Scientist: A proline sits in a loop at this site, between a leucine and a glycine. It belongs to the target, a DUF2171 domain-containing protein from Methylovorus, and the binder is a nanobody.

Target: MSVSHAILPGMPVLSAQNTKVGTVDGLEGTNLIKLTKDEQGQHHYIPKDWVASTDNAEVKLSCDEKRAVSEWLTQPN

Starting design: QVQLQESGGGSVQAGGSLTLSCAASGYTLKDYSMGWFRQAPGKENEGVAAIYPDGGSTTYADSVKGRFTISRDNAKDTVYLRMNSLKPEDTAIYYCASSRYLGRGGRYEMYWGQGTQVTVSS

Numbering runs sequentially along each chain, with no antibody scheme. How do the two meet?

Colleague: The structures and outcomes all come from computation, and none has been measured. The nanobody's CDR loops gather around the target's Leu8 and Pro9, while its framework reaches the target's Ser4, His5 and Asp55 to Ala57. The starting sequence is our working design until a mutant beats it.

Scientist: What do S33A and G35Q do in CDR1?

Colleague: The mutant underperforms in silico. Ser33 rests on the target's Pro9 and Gly35 grazes its Leu8, but the mutant has no reliable placement. Glutamine may need more room than glycine leaves, though the lost serine hydroxyl could also matter.

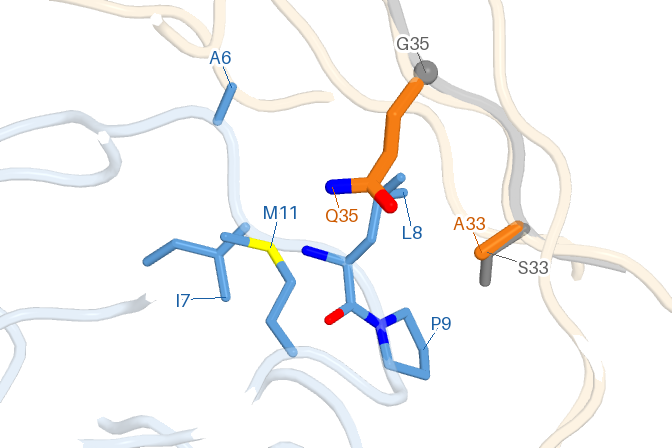
G35Q and S33A on the earlier pose near the target's Leu8 and Pro9, with old side chains gray, new ones orange and target residues blue. Throughout, dashed lines are the polar contacts of just the one model drawn; only those that persist from model to model count as bonds in the text.

Scientist: And A50M with Y52W in CDR2?

Colleague: The calculation disfavors them. Ala50 lies against the target's Leu8, while Tyr52 hydrogen-bonds to its Ile7 backbone and covers Pro9, Gly26 and Leu27. No dependable pose emerges. Both replacements are larger and tryptophan lacks the hydroxyl, so crowding or a lost bond is plausible.

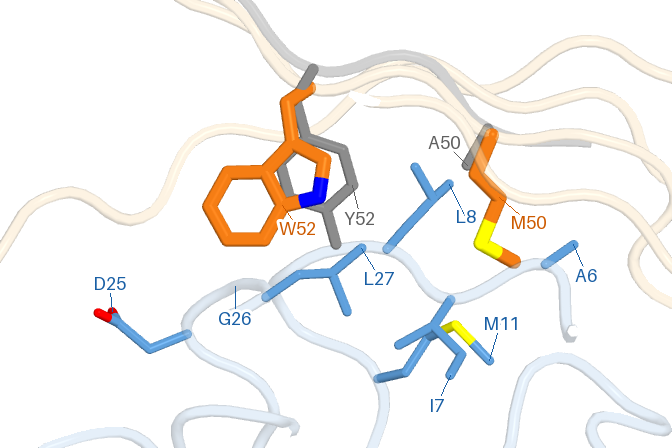
Y52W and A50M on the earlier pose beside the target's Ile7, Leu8 and Leu27.

Scientist: How about S99M and Y108L in CDR3?

Colleague: That mutant is expected to be a weaker binder. Ser99 hydrogen-bonds to the target's Pro9 backbone. Tyr108 lies across the target's Pro9, Gly10, Asp25 and Thr36 and bonds to Asp25. Both hydroxyls disappear, and the mutant's position is uncertain.

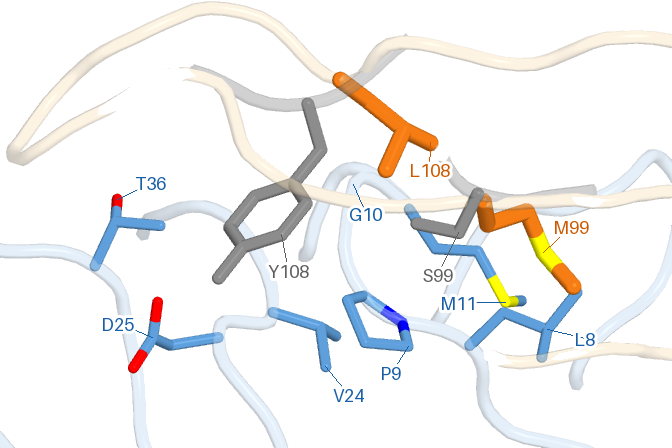
Y108L and S99M on the earlier pose near the target's Pro9, Gly10 and Asp25.

Scientist: What about Y101K and M110F, also in CDR3?

Colleague: This mutant outperforms the start in silico and becomes the working design. Tyr101 has no lasting contact, whereas Lys101 forms a salt bridge with the target's Asp25. Met110 meets only the target's Leu8, while the broader phenylalanine also covers Gly10 and Met11. Ser99 stops packing against that chain's Pro9, but charge pairing, wider coverage or both seem to outweigh the loss.

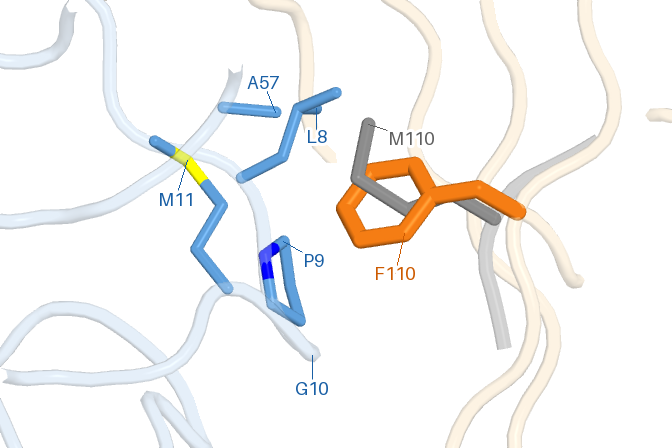
M110F beside the target's Leu8, Gly10 and Met11.

Scientist: Take S57T in CDR2 and L102N in CDR3.

Colleague: The calculation favors them, and both are carried forward. Threonine's extra methyl may be what lets it brush the target's Leu27, where serine has no regular contact. Position 102 has none either way, so the contacts explain little.

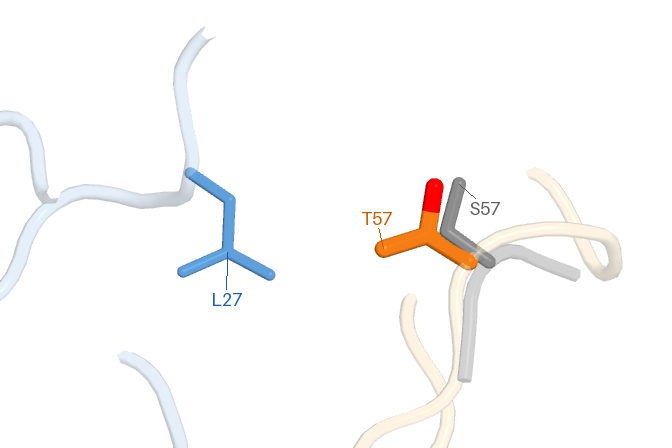
S57T beside the target's Leu27.

Scientist: What follows from G35S, T59V and Y108L?

Colleague: A much weaker binder is expected. The pose becomes unreliable. Thr59, in CDR2, sits against the target's Ala6 and hydrogen-bonds to its Ile7 backbone, a bond the similarly shaped valine side chain cannot make. Leucine likewise cannot replace Tyr108's bonds to the target's Asp25, and serine adds bulk near its Leu8. Any of these could contribute.

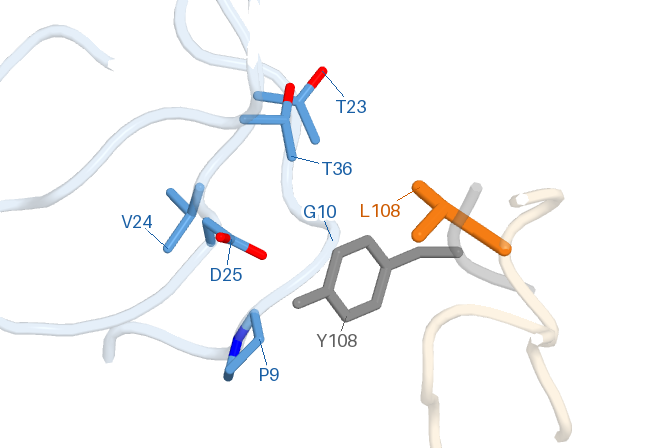
Y108L on the earlier pose near the target's Pro9, Asp25 and Thr36.

Scientist: And D31T in CDR1, with G105T and R107E in CDR3?

Colleague: In silico the mutant outperforms the working design, so all three edits stay. None of these positions touches the target consistently, before or after. Loop shape or charge distribution might be involved, but the contacts offer no explanation.

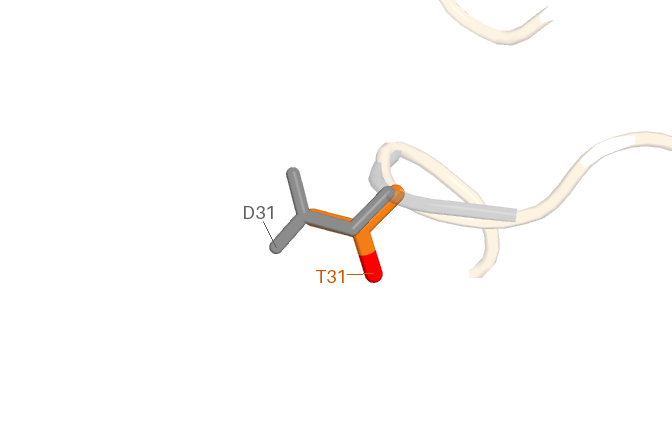
D31T, with no target residue close enough to be drawn.

Scientist: Suppose we pair S33D with Y52K.

Colleague: The calculation strongly disfavors that pair. The nanobody shifts to another pose, where Asp33 bonds to the target's Ser4 and leans on its His5 and Ala6, and Lys52 meets its Val3. Both leave the target's Pro9, whose nonpolar ring is probably a poor neighbor for charged groups.

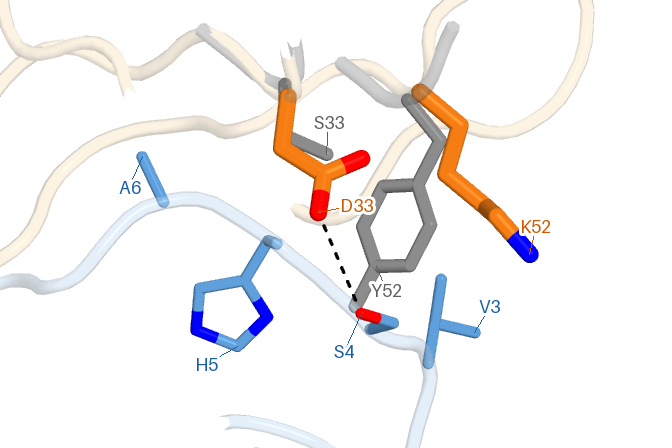
Y52K and S33D near the target's Val3 to Ala6, with the old binder laid onto the new pose.

Scientist: What happens with R104S and F110M?

Colleague: The mutant performs about the same in silico, and the working design stands. Position 104 has no persistent contact either way. Met110 only skims the target's Leu8, Gly10 and Met11, where phenylalanine packs more fully. The ring therefore seems dispensable here, unless R104S offsets its loss.

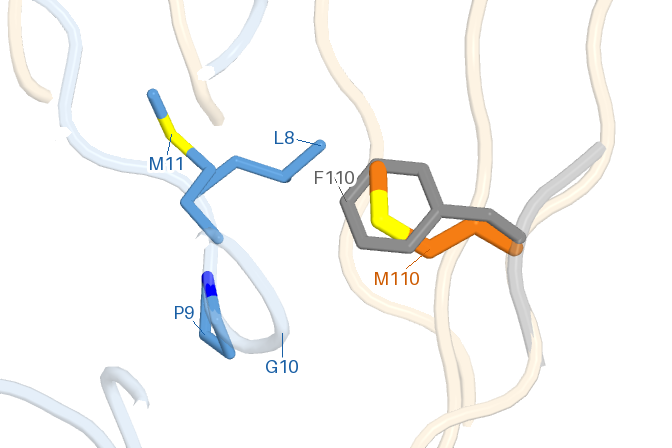
F110M beside the target's Leu8, Gly10 and Met11.

Scientist: And F110M together with T57S and K101Y?

Colleague: That combination underperforms badly in silico. The salt bridge to the target's Asp25 goes, as does the light touch on its Leu27, and Met110 packs only against its Gly10. The binder's Asp62 also loses a backbone hydrogen bond to the target's Ser4. Since the previous mutant tolerates F110M, suspicion falls on the other two edits, especially the lost charge.

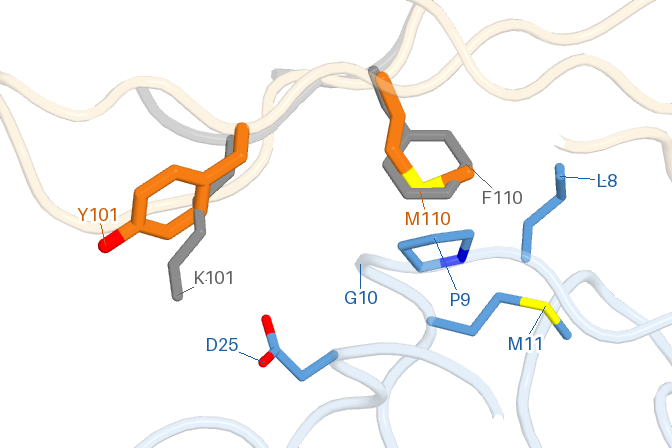
F110M and K101Y near the target's Leu8, Gly10 and Asp25.

Scientist: How do S33T and Y52A fare?

Colleague: They are expected to give a far weaker binder. No trustworthy pose is found. Alanine cannot span the target's Pro9, Gly26 and Leu27 or supply tyrosine's bond to its Ile7. Threonine keeps a hydroxyl at 33, but its branch could crowd that same proline.

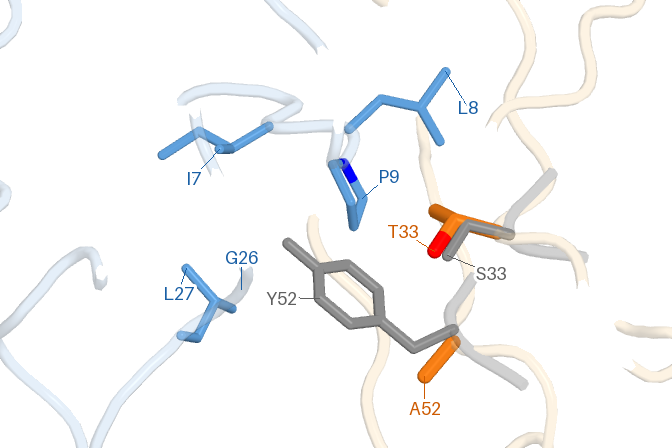
Y52A and S33T on the earlier pose near the target's Ile7, Pro9 and Leu27.

Scientist: What of T59H and Y108V?

Colleague: They are heavily disfavored by the calculation. The placement is again uncertain. Valine lacks the reach and hydroxyl with which Tyr108 engages the target's Asp25. Histidine can hydrogen-bond, but its ring may not fit as threonine does along the target's Ala6 and Ile7.

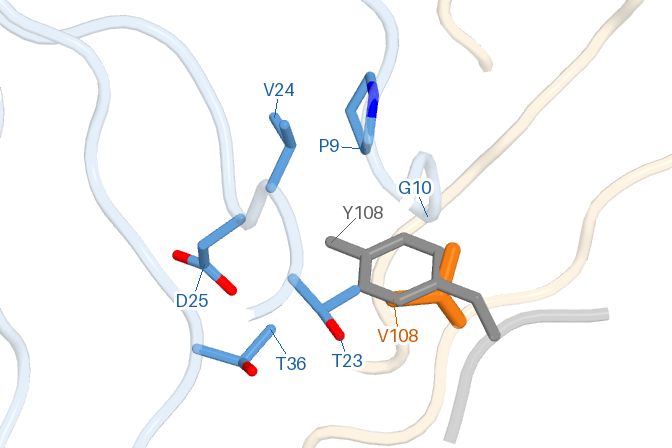
Y108V near the target's Pro9, Asp25 and Thr36.

Scientist: Consider S33V with Y108L.

Colleague: In silico this mutant underperforms by a wide margin. It has no convincing pose. Both edits swap a hydroxyl-bearing neighbor of the target's Pro9 for a branched hydrocarbon, so nonpolar character alone seems insufficient there. Y108L always comes with other edits, leaving its own share unknown.

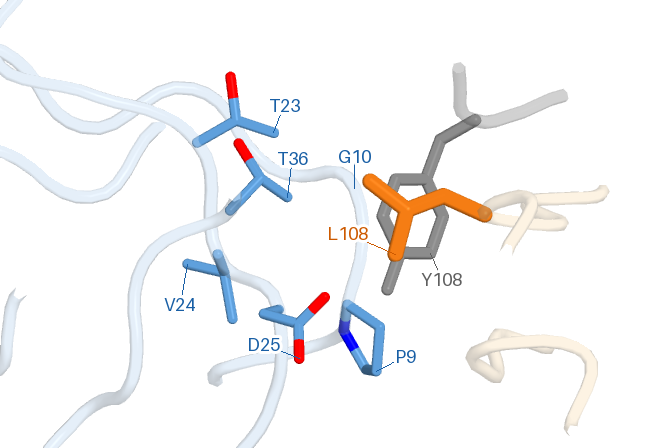
Y108L beside the target's Pro9, Gly10 and Asp25.

Scientist: And K101Y with F110L?

Colleague: We expect a weaker binder. Tyr101 gives up the salt bridge to the target's Asp25, and Leu110 keeps its Leu8 but loses Gly10 and Met11. The binder's Ser99 gains packing against that leucine, apparently too little to compensate.

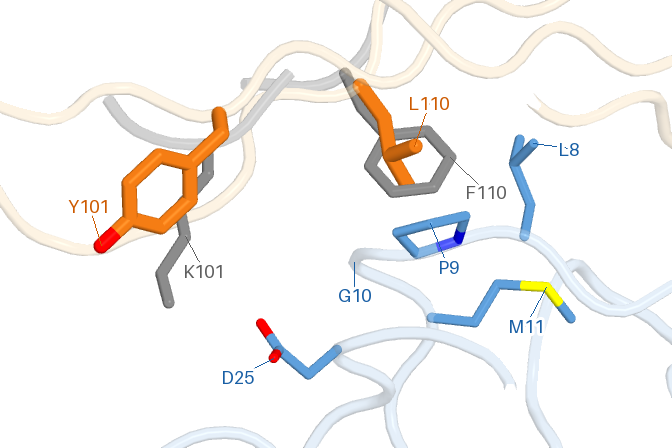
F110L and K101Y near the target's Leu8, Met11 and Asp25.

Scientist: What do T57V, T59I and F110V bring?

Colleague: The calculation disfavors them sharply. Val57 loses the target's Leu27, and Ile59 packs there instead of holding its Ala6 and Ile7. Val110 retains only the target's Gly10. Ser99 gains the target's Leu8, but Ala50 loses it, and the framework's Asn45 and Tyr60 each drop a hydrogen bond, to the target's Asn56 and Ser4 respectively. The whole fit appears to loosen.

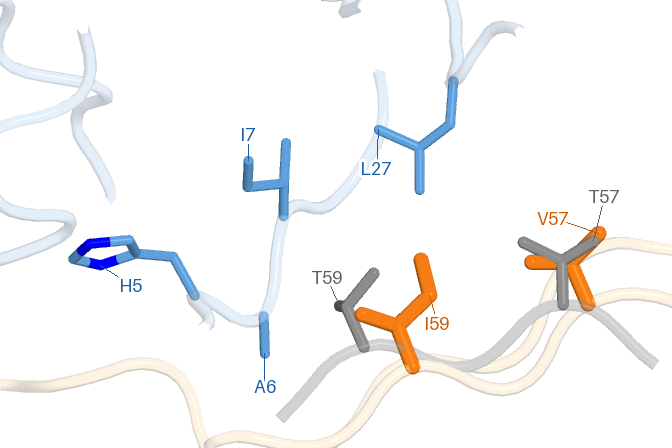
T59I and T57V near the target's Ala6, Ile7 and Leu27.

Scientist: How about Y52G, T59L and A97G?

Colleague: A far weaker binder is expected from these. The mutant cannot be placed with confidence. Both side chains that bond to the target's Ile7 backbone are replaced, which probably matters more than trimming Ala97, a CDR3 residue only just in reach of its Leu8.

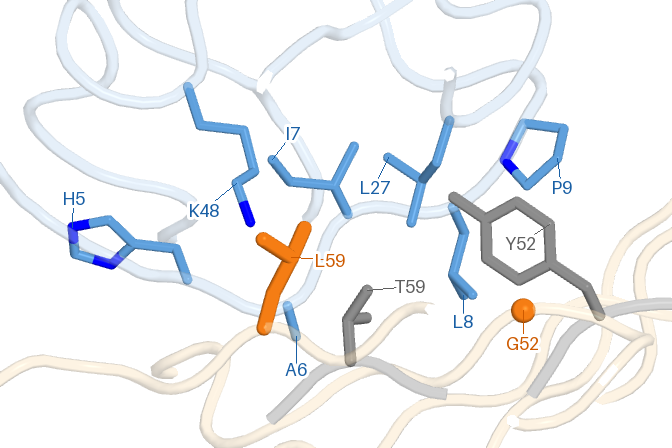
T59L and Y52G near the target's Ala6, Ile7 and Pro9.

Scientist: And Y52G with T57V and T59R?

Colleague: That mutant greatly underperforms in silico. It adopts a different pose, with Gly52 glancing off the target's Val3 and neither Val57 nor Arg59 finding a stable partner. Arginine can donate hydrogen bonds, but its length may be ill suited to threonine's close approach to the target's backbone.

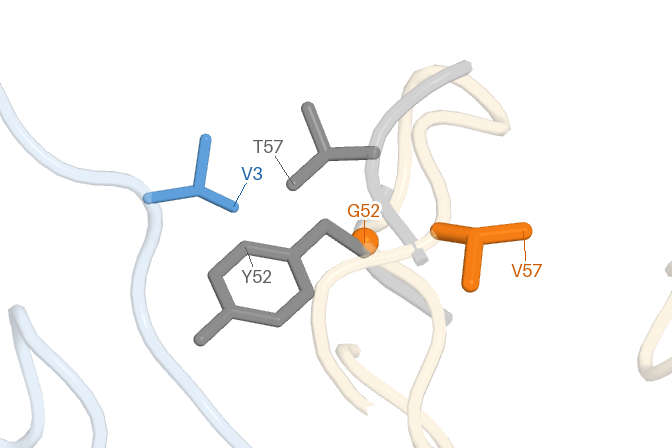
Y52G and T57V near the target's Val3, with the old binder laid onto the new pose.

Scientist: What about M34A in CDR1 with K101L?

Colleague: The calculation comes out strongly against them. Position 34 grazes the target's Leu8 either way, but Leu101 cannot pair with its Asp25. Thr59 gains a bond to the target's His5 backbone, while Tyr60 and Asp62 each lose one to its Ser4. The missing charge is a likely cause, although Met34 usually points into a nanobody's core and shortening it could also hurt.

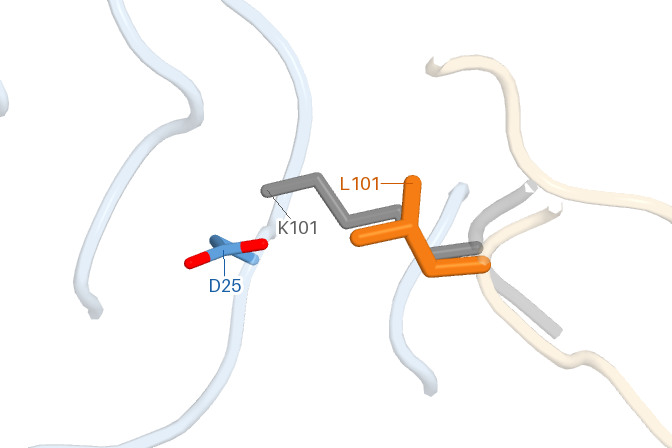
K101L beside the target's Asp25.

Scientist: Which design comes out best overall?

Colleague: The working design carrying D31T, S57T, Y101K, L102N, G105T, R107E and M110F. It is expected to be a much stronger binder than the start, with moderate confidence in its modelled interface.

Final design: QVQLQESGGGSVQAGGSLTLSCAASGYTLKTYSMGWFRQAPGKENEGVAAIYPDGGTTTYADSVKGRFTISRDNAKDTVYLRMNSLKPEDTAIYYCASSRKNGRTGEYEFYWGQGTQVTVSS

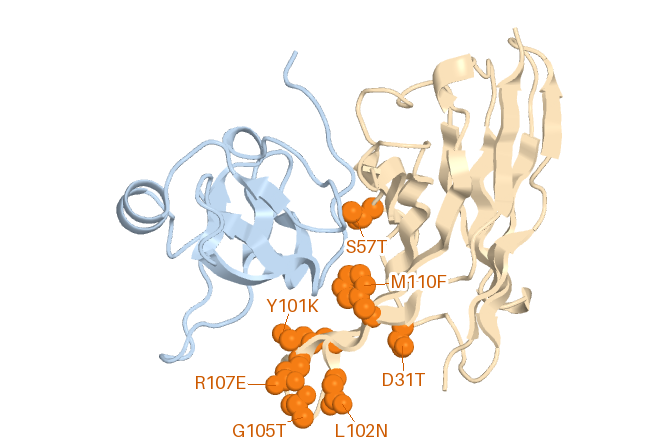
The whole final complex, with the target pale blue, the binder pale orange and side chains that differ from the start as orange spheres.

Scientist: So what does this target want from a binder?

Colleague: The predictions favor close coverage of its Leu8 and Pro9, with hydrogen bonds to the nearby backbone. On the binder, that means tyrosines at 52 and 108, offering both a ring and a hydroxyl, threonine at 59, and small residues at 33, 35, 50 and 99. They favor lysine at 101, which joins Tyr108 at the target's Asp25. Position 110 suits a large nonpolar side chain, with phenylalanine packing most fully and methionine apparently tolerable.

The binder's Phe37, Glu44, Asn45 and Trp112 meet the target's Asp55 to Ala57, and its Tyr60 and Asp62 hold the target's Ser4 and His5, though these framework positions are never edited. Because edits come in groups, each preference is an inference. The predictions argue against replacing either tyrosine or Thr59, crowding the target's Leu8 and Pro9, putting charges against that proline, or removing the positive charge opposite its Asp25.